How do you grip a surface that mixes greasy, aromatic and charged side chains across several helices and loops? That is the problem posed by this site on a DUF3037 domain-containing protein from the Terrabacteria group. A binder has to cover the nonpolar parts while leaving the polar groups a partner or access to water.

The target sequence: MHSYEYAIVRFVPRVERQEFINVGVLISCKAQRLLQASYALDQARLLAFAPEADLAFVESHLQHLVAVCEGQGPIGQLDFRERFYWLSAPRSTILQLSPLHAGLCKDLSAALNHLMQRFVLMAKKD

The starting binder, a nanobody: EVQLVESGGGLVQAGGSLRLFCAASGFTISSYEVAWLRQAPGKRREWVALIDSAGGPVYADSVKDRFTISRDNAKNTVSLQMNSLKPEDTAIYFCARPGPPYGDLWGQGTQVTVSS

Computed backbone of the complex, before any changes:
Amino acid sequence: MHSYEYAIVRFVPRVERQEFINVGVLISCKAQRLLQASYALDQARLLAFAPEADLAFVESHLQHLVAVCEGQGPIGQLDFRERFYWLSAPRSTILQLSPLHAGLCKDLSAALNHLMQRFVLMAKKD
Amino acid sequence: EVQLVESGGGLVQAGGSLRLFCAASGFTISSYEVAWLRQAPGKRREWVALIDSAGGPVYADSVKDRFTISRDNAKNTVSLQMNSLKPEDTAIYFCARPGPPYGDLWGQGTQVTVSS
């Protein structure tokens, strides 16, 4: 079993209204020095929630978050502690993290997939 | 052409103050998150401070309460006020636009040397 932390990535189109929907998960395991993130943007849901949203702009920010987890760019090249600190730094912008939560898992990627299913992905329909 | 240019570095005695500037050309700096990073000789690069695109500042623990990041939209600059400087603050300081939508952008850095 491995101890891990996670946060939900929230899309906050108007920060002053404090309304959001979940669009991704960030997960970290200190013992393995691993960071992983995943996201899903459901266009119909996002536009129903925020009709003026720029989906390409939102996705580019989510792609950058994933890239930093993978060690890309000036922030991604920092060590694990610095990367996690930057990722978890509180922002006042359209992508924000939930509080950190803890868990135990046998497989970090499986835990990430489970959290995505539980908190982010829409129920499938035909 | 888009650029970030750092300035304001120099030699200062311990306990002193210094103000760094990050000037943007080719884009409006207030629309982006800007970060200050530093690298001392023989050390890994570390994150120092950021100001997000909505103007929210965040600081690394090692500089909290001593450094202040701010924006001057009229001059298209971000600044880092560094007070109560210590010899361990000696480093090359870089400003960066670390994220989307256009990818990472770096300055060339400015040297800060704090003597005891």

Residues are numbered sequentially along each chain, not by an antibody scheme. Every structure and every effect on binding here is a computed prediction rather than a measurement. Each variant is built on the best design so far, called the parent.

What happens with L50->Q + V58->G, both in the binder's CDR2 loop? L50 grazes target W86 and R91, while V58 rests on target A89 and P90. The modelled interaction gets much weaker. The variant has no reliable placement on the target, and the effects of the two swaps cannot be separated.

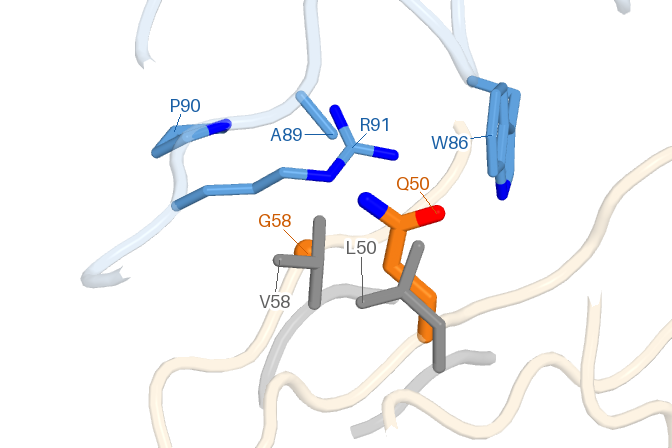
L50->Q + V58->G beside target W86, A89, P90 and R91, with old side chains in gray, new ones in orange and target residues in blue. Here and below, any dashes link polar atoms that lie close in one sampled model; some don't hold up in repeat predictions, and the text doesn't count them.

What about G56->Y alone, at a CDR2 glycine that just brushes target S92? This makes the modelled interaction far weaker. No dependable pose emerges to show why, though this parent may have trouble accommodating a large ring there.

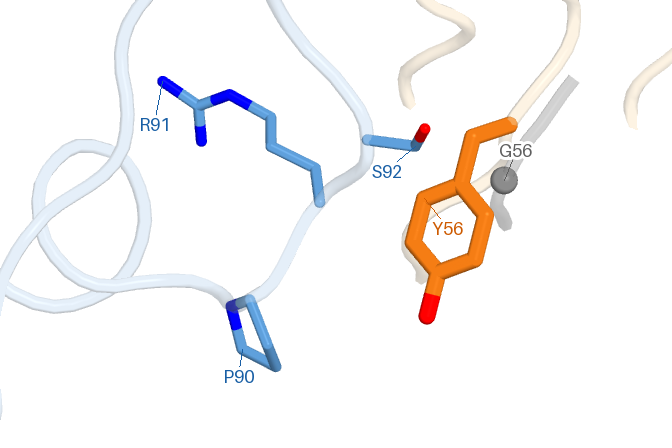
G56->Y near target P90, R91 and S92.

How does S53->I + D104->S fare? S53 in CDR2 lightly touches target T93, and D104 in CDR3 lies against target P74. The result is a much weaker modelled interaction. With the binding geometry uncertain, neither swap can be singled out.

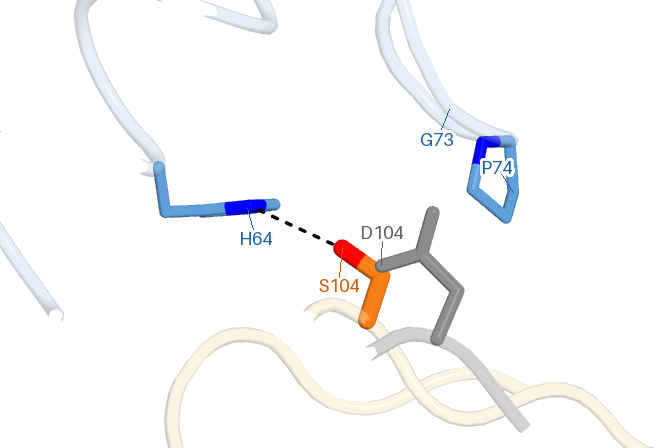
D104->S near target H64, G73 and P74.

What does E33->P + D52->S do? E33 in CDR1 forms a salt bridge with target R91 and a hydrogen bond with W86. D52 in CDR2 hydrogen-bonds to target S92 and sits against R91 and T93. The modelled interaction gets weaker. The new pose is unreliable, but removing two carboxylates near an arginine plausibly costs both charge pairing and hydrogen bonds.

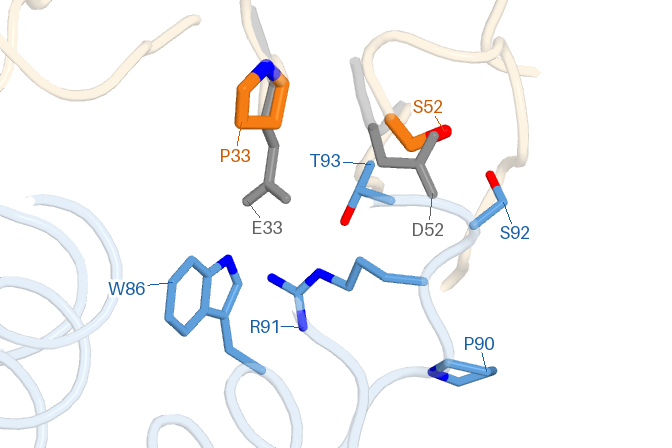
E33->P + D52->S, overlaid on the parent's pose, with target W86, R91, S92 and T93.

And V58->L + P101->Y? V58 contacts target A89 and P90, whereas P101 in CDR3 has no lasting partner. Here the modelled interaction weakens sharply. There is no trustworthy pose to inspect, so added bulk and the loss of proline's stiffness remain only possible causes.

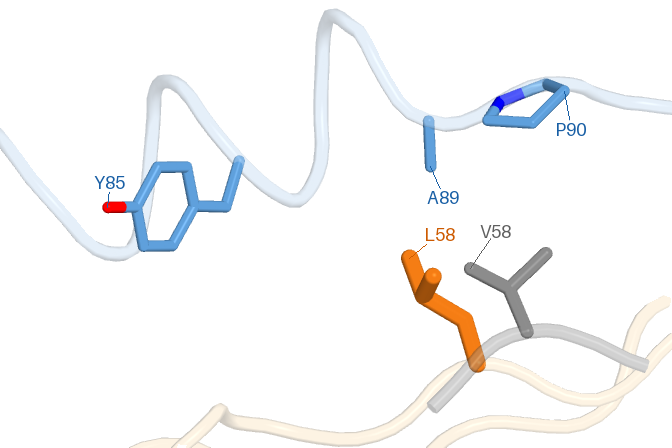
V58->L beside target Y85, A89 and P90.

What comes of D52->E + S53->G, at the aspartate that bonds to target S92 and the serine that skims target T93? A far weaker modelled interaction follows, with no settled pose. Glutamate keeps the charge, but its extra carbon might misplace the hydrogen bonds, and glycine might loosen the loop.

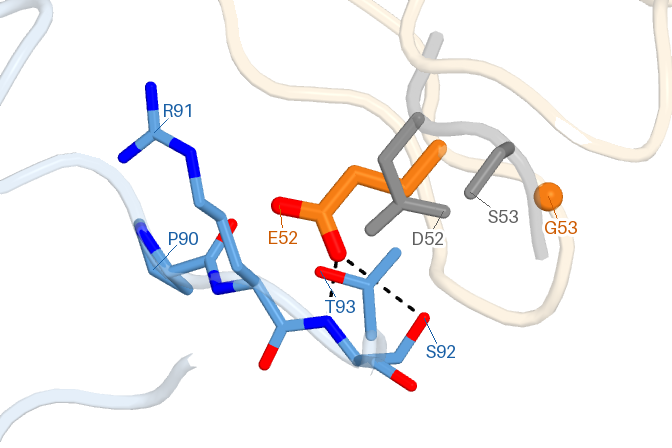
D52->E + S53->G beside target P90, R91, S92 and T93.

How about D52->Y + P98->R? Besides the S92-binding aspartate, this changes a CDR3 proline that leans on target I75 and makes a backbone hydrogen bond with target H64. The modelled interaction becomes much weaker. The variant cannot be placed with confidence, and either the lost acid or the two bulkier side chains could be responsible.

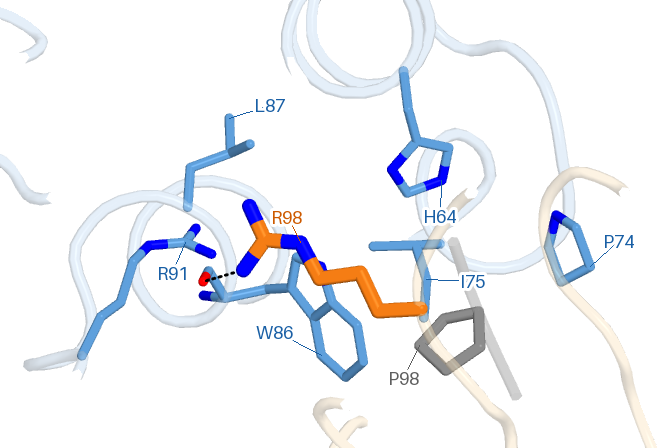
P98->R among target H64, I75, W86 and R91.

What is the effect of G99->S + D104->S in CDR3? G99 only just reaches target H64, and D104 meets target P74. Again the modelled interaction is much weaker, without a clear pose. Both variants carrying D104->S have done badly, but neither tests it alone.

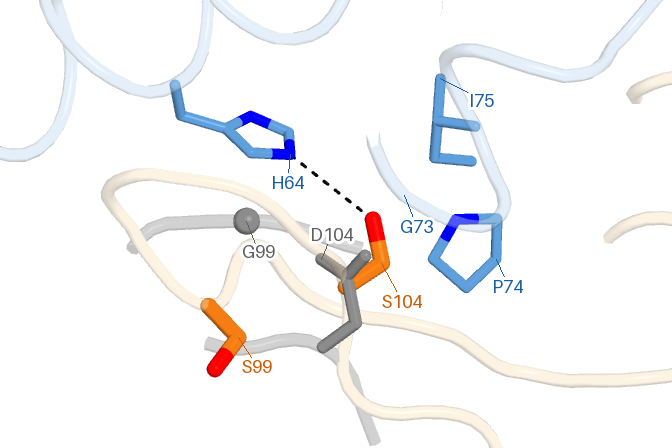
G99->S + D104->S near target H64, G73, P74 and I75.

Where does S53->Y + P98->T lead? S53 has only its glancing contact with target T93, while P98 engages target H64 and I75. The modelled interaction gets stronger, and this variant becomes the parent.

Y53 lies against target F57, H61 and T93 and hydrogen-bonds to the backbone of I94. T98 preserves the proline's contacts, and binder L50 takes over from D52 in packing against target R91. The tyrosine offers a likely explanation, since its ring covers surface and its hydroxyl can satisfy a backbone group, but the threonine may also contribute.

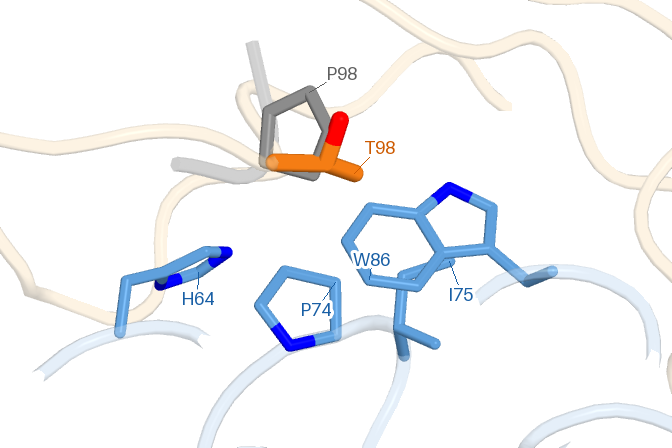
P98->T among target H64, P74, I75 and W86.

What does V58->G do by itself? In this parent, V58 merely brushes target A89, P90 and R91. The swap strengthens the modelled interaction and is carried forward.

G58 has no steady target contact. Elsewhere, binder G56 and G99 gain backbone hydrogen bonds to target S92 and H64 respectively, and T98 reaches target W86. Binder E33 and D61 lose hydrogen bonds to target W86 and Y85, and binder L37 leaves target L78. Glycine may let the interface settle differently. Its earlier poor showing could therefore reflect the accompanying L50->Q or the different parent.

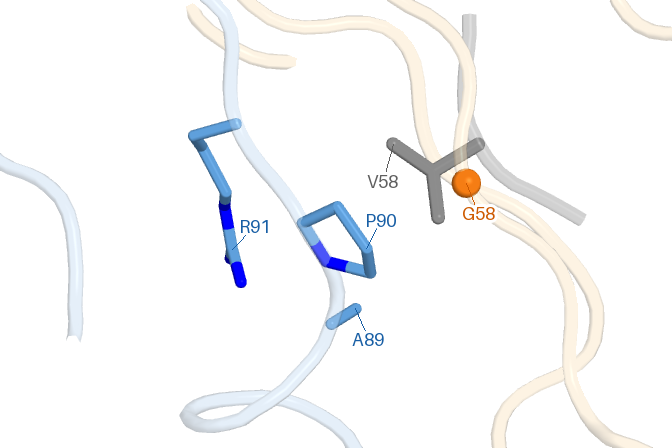
V58->G beside target A89, P90 and R91.

How does the design respond to R97->K + Y102->I? These CDR3 residues make only slight contact with target P74 and G73 respectively. The modelled interaction grows stronger, so both swaps join the parent.

K97 still just grazes target P74, but I102 nestles against target H64, A67, Q72 and G73. The backbone hydrogen bond to H64 shifts from binder G99 to T98, and binder P100 loses touch with target S60. A compact, branched side chain seems to fit at 102 better than a ring, although the two swaps are not tested apart.

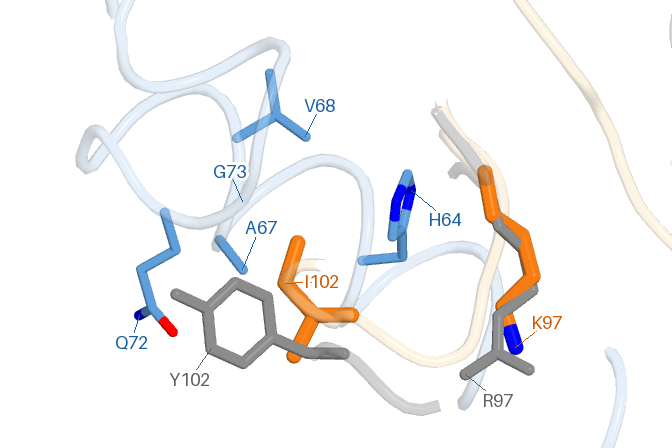
R97->K + Y102->I with target H64, A67, V68, Q72 and G73.

What about L50->Q + I102->L? L50 now rests on target W86 and R91, and I102 occupies its patch beside target A67. This time the modelled interaction is weaker. Q50 hydrogen-bonds to target W86, as does binder E33, but position 50 no longer packs against that ring. L102 loses target G73. The new polar bonds may not repay the lost packing.

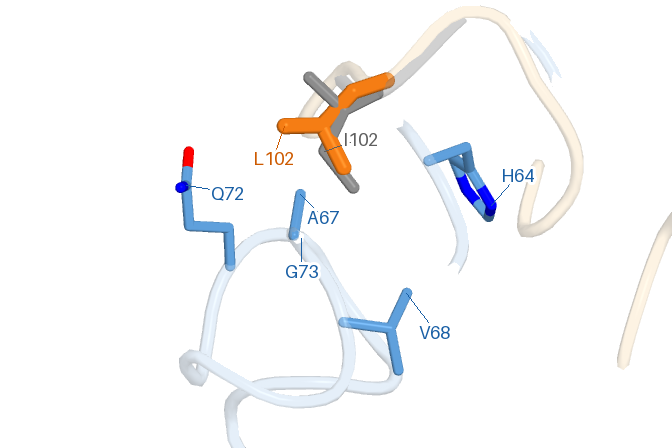
I102->L beside target H64, A67, V68, Q72 and G73.

What if the pair is L50->Q + G56->Y? This replaces the leucine on target W86 and R91 and the glycine whose backbone bonds to target S92. The modelled interaction weakens. Q50 hydrogen-bonds to both W86 and R91 and still lies against W86, while Y56 covers target P90, R91 and S92. However, S92 loses hydrogen bonds from binder positions 52 and 56. Extra contacts alone evidently do not make a better design.

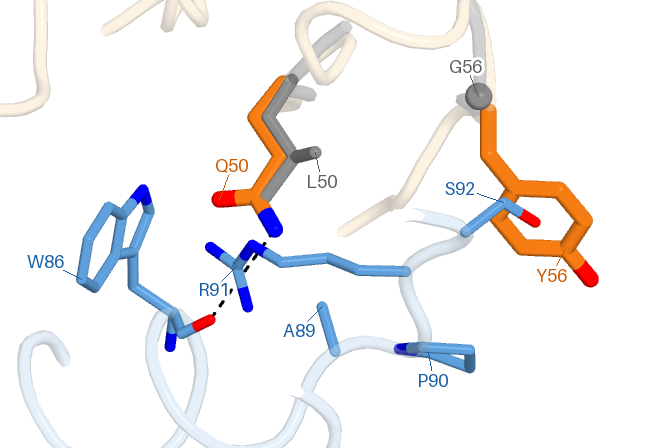
L50->Q + G56->Y near target W86, P90, R91 and S92.

And G56->Y alone on this parent, where G56 bonds to target S92? The modelled interaction is essentially unchanged, and the parent stays. Y56 again covers target P90, R91 and S92, perhaps offsetting the lost S92 hydrogen bonds and reduced packing by binder L50 and I102.

The same swap is very costly in the starting design, so its effect depends on context. The comparison also points to L50->Q as the liability in the preceding variant, possibly because burying an amide costs more than its hydrogen bonds return.

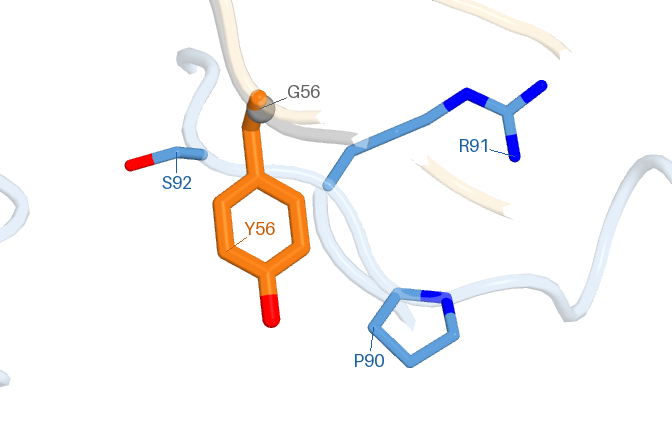
G56->Y beside target P90, R91 and S92.

What happens with P100->V, at a CDR3 proline resting on target H61 and H64? The modelled interaction holds about level, and the swap is not kept. V100 touches both histidines and adds target S60. Binder G99 regains its backbone bond to target H64, while binder R44 loses a salt bridge with target D79. Either small nonpolar residue appears to serve here.

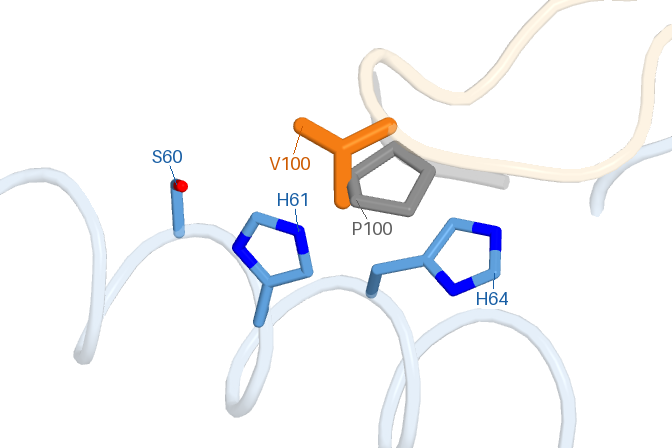
P100->V beside target S60, H61 and H64.

The best design overall carries S53->Y + V58->G + R97->K + P98->T + Y102->I. Its interface is confidently predicted, and its modelled interaction is far stronger than that of the starting binder.

Its sequence: EVQLVESGGGLVQAGGSLRLFCAASGFTISSYEVAWLRQAPGKRREWVALIDYAGGPGYADSVKDRFTISRDNAKNTVSLQMNSLKPEDTAIYFCAKTGPPIGDLWGQGTQVTVSS

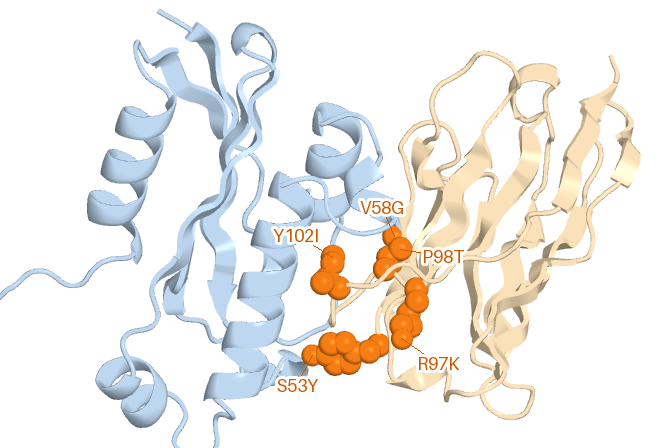
The whole final complex, with the target in pale blue, the binder in pale orange and the changed side chains as orange spheres.

So what does this target want? The predictions favor broad nonpolar coverage around a few well-placed polar groups. In the binder's framework, W47 spreads over target L78, E82, Y85, W86 and A89, and W106 covers target P74 and Q77, though neither tryptophan is varied. The polar anchors are binder E33, paired with target R91, and the short acid D52, bonded to target S92.

Around them, the favored design has leucine at 50 against target W86, tyrosine at 53 reaching target F57 and H61, and glycine at 58. In CDR3, it has compact side chains near target H64: threonine at 98, proline or valine at 100, and isoleucine at 102. Y53 is supported only together with T98, and I102 only with K97.

The predictions argue against glutamine at 50 and show no benefit from tyrosine at 56. They also suggest caution in replacing binder E33, D52 or D104, since every paired swap that does so weakens the modelled interaction.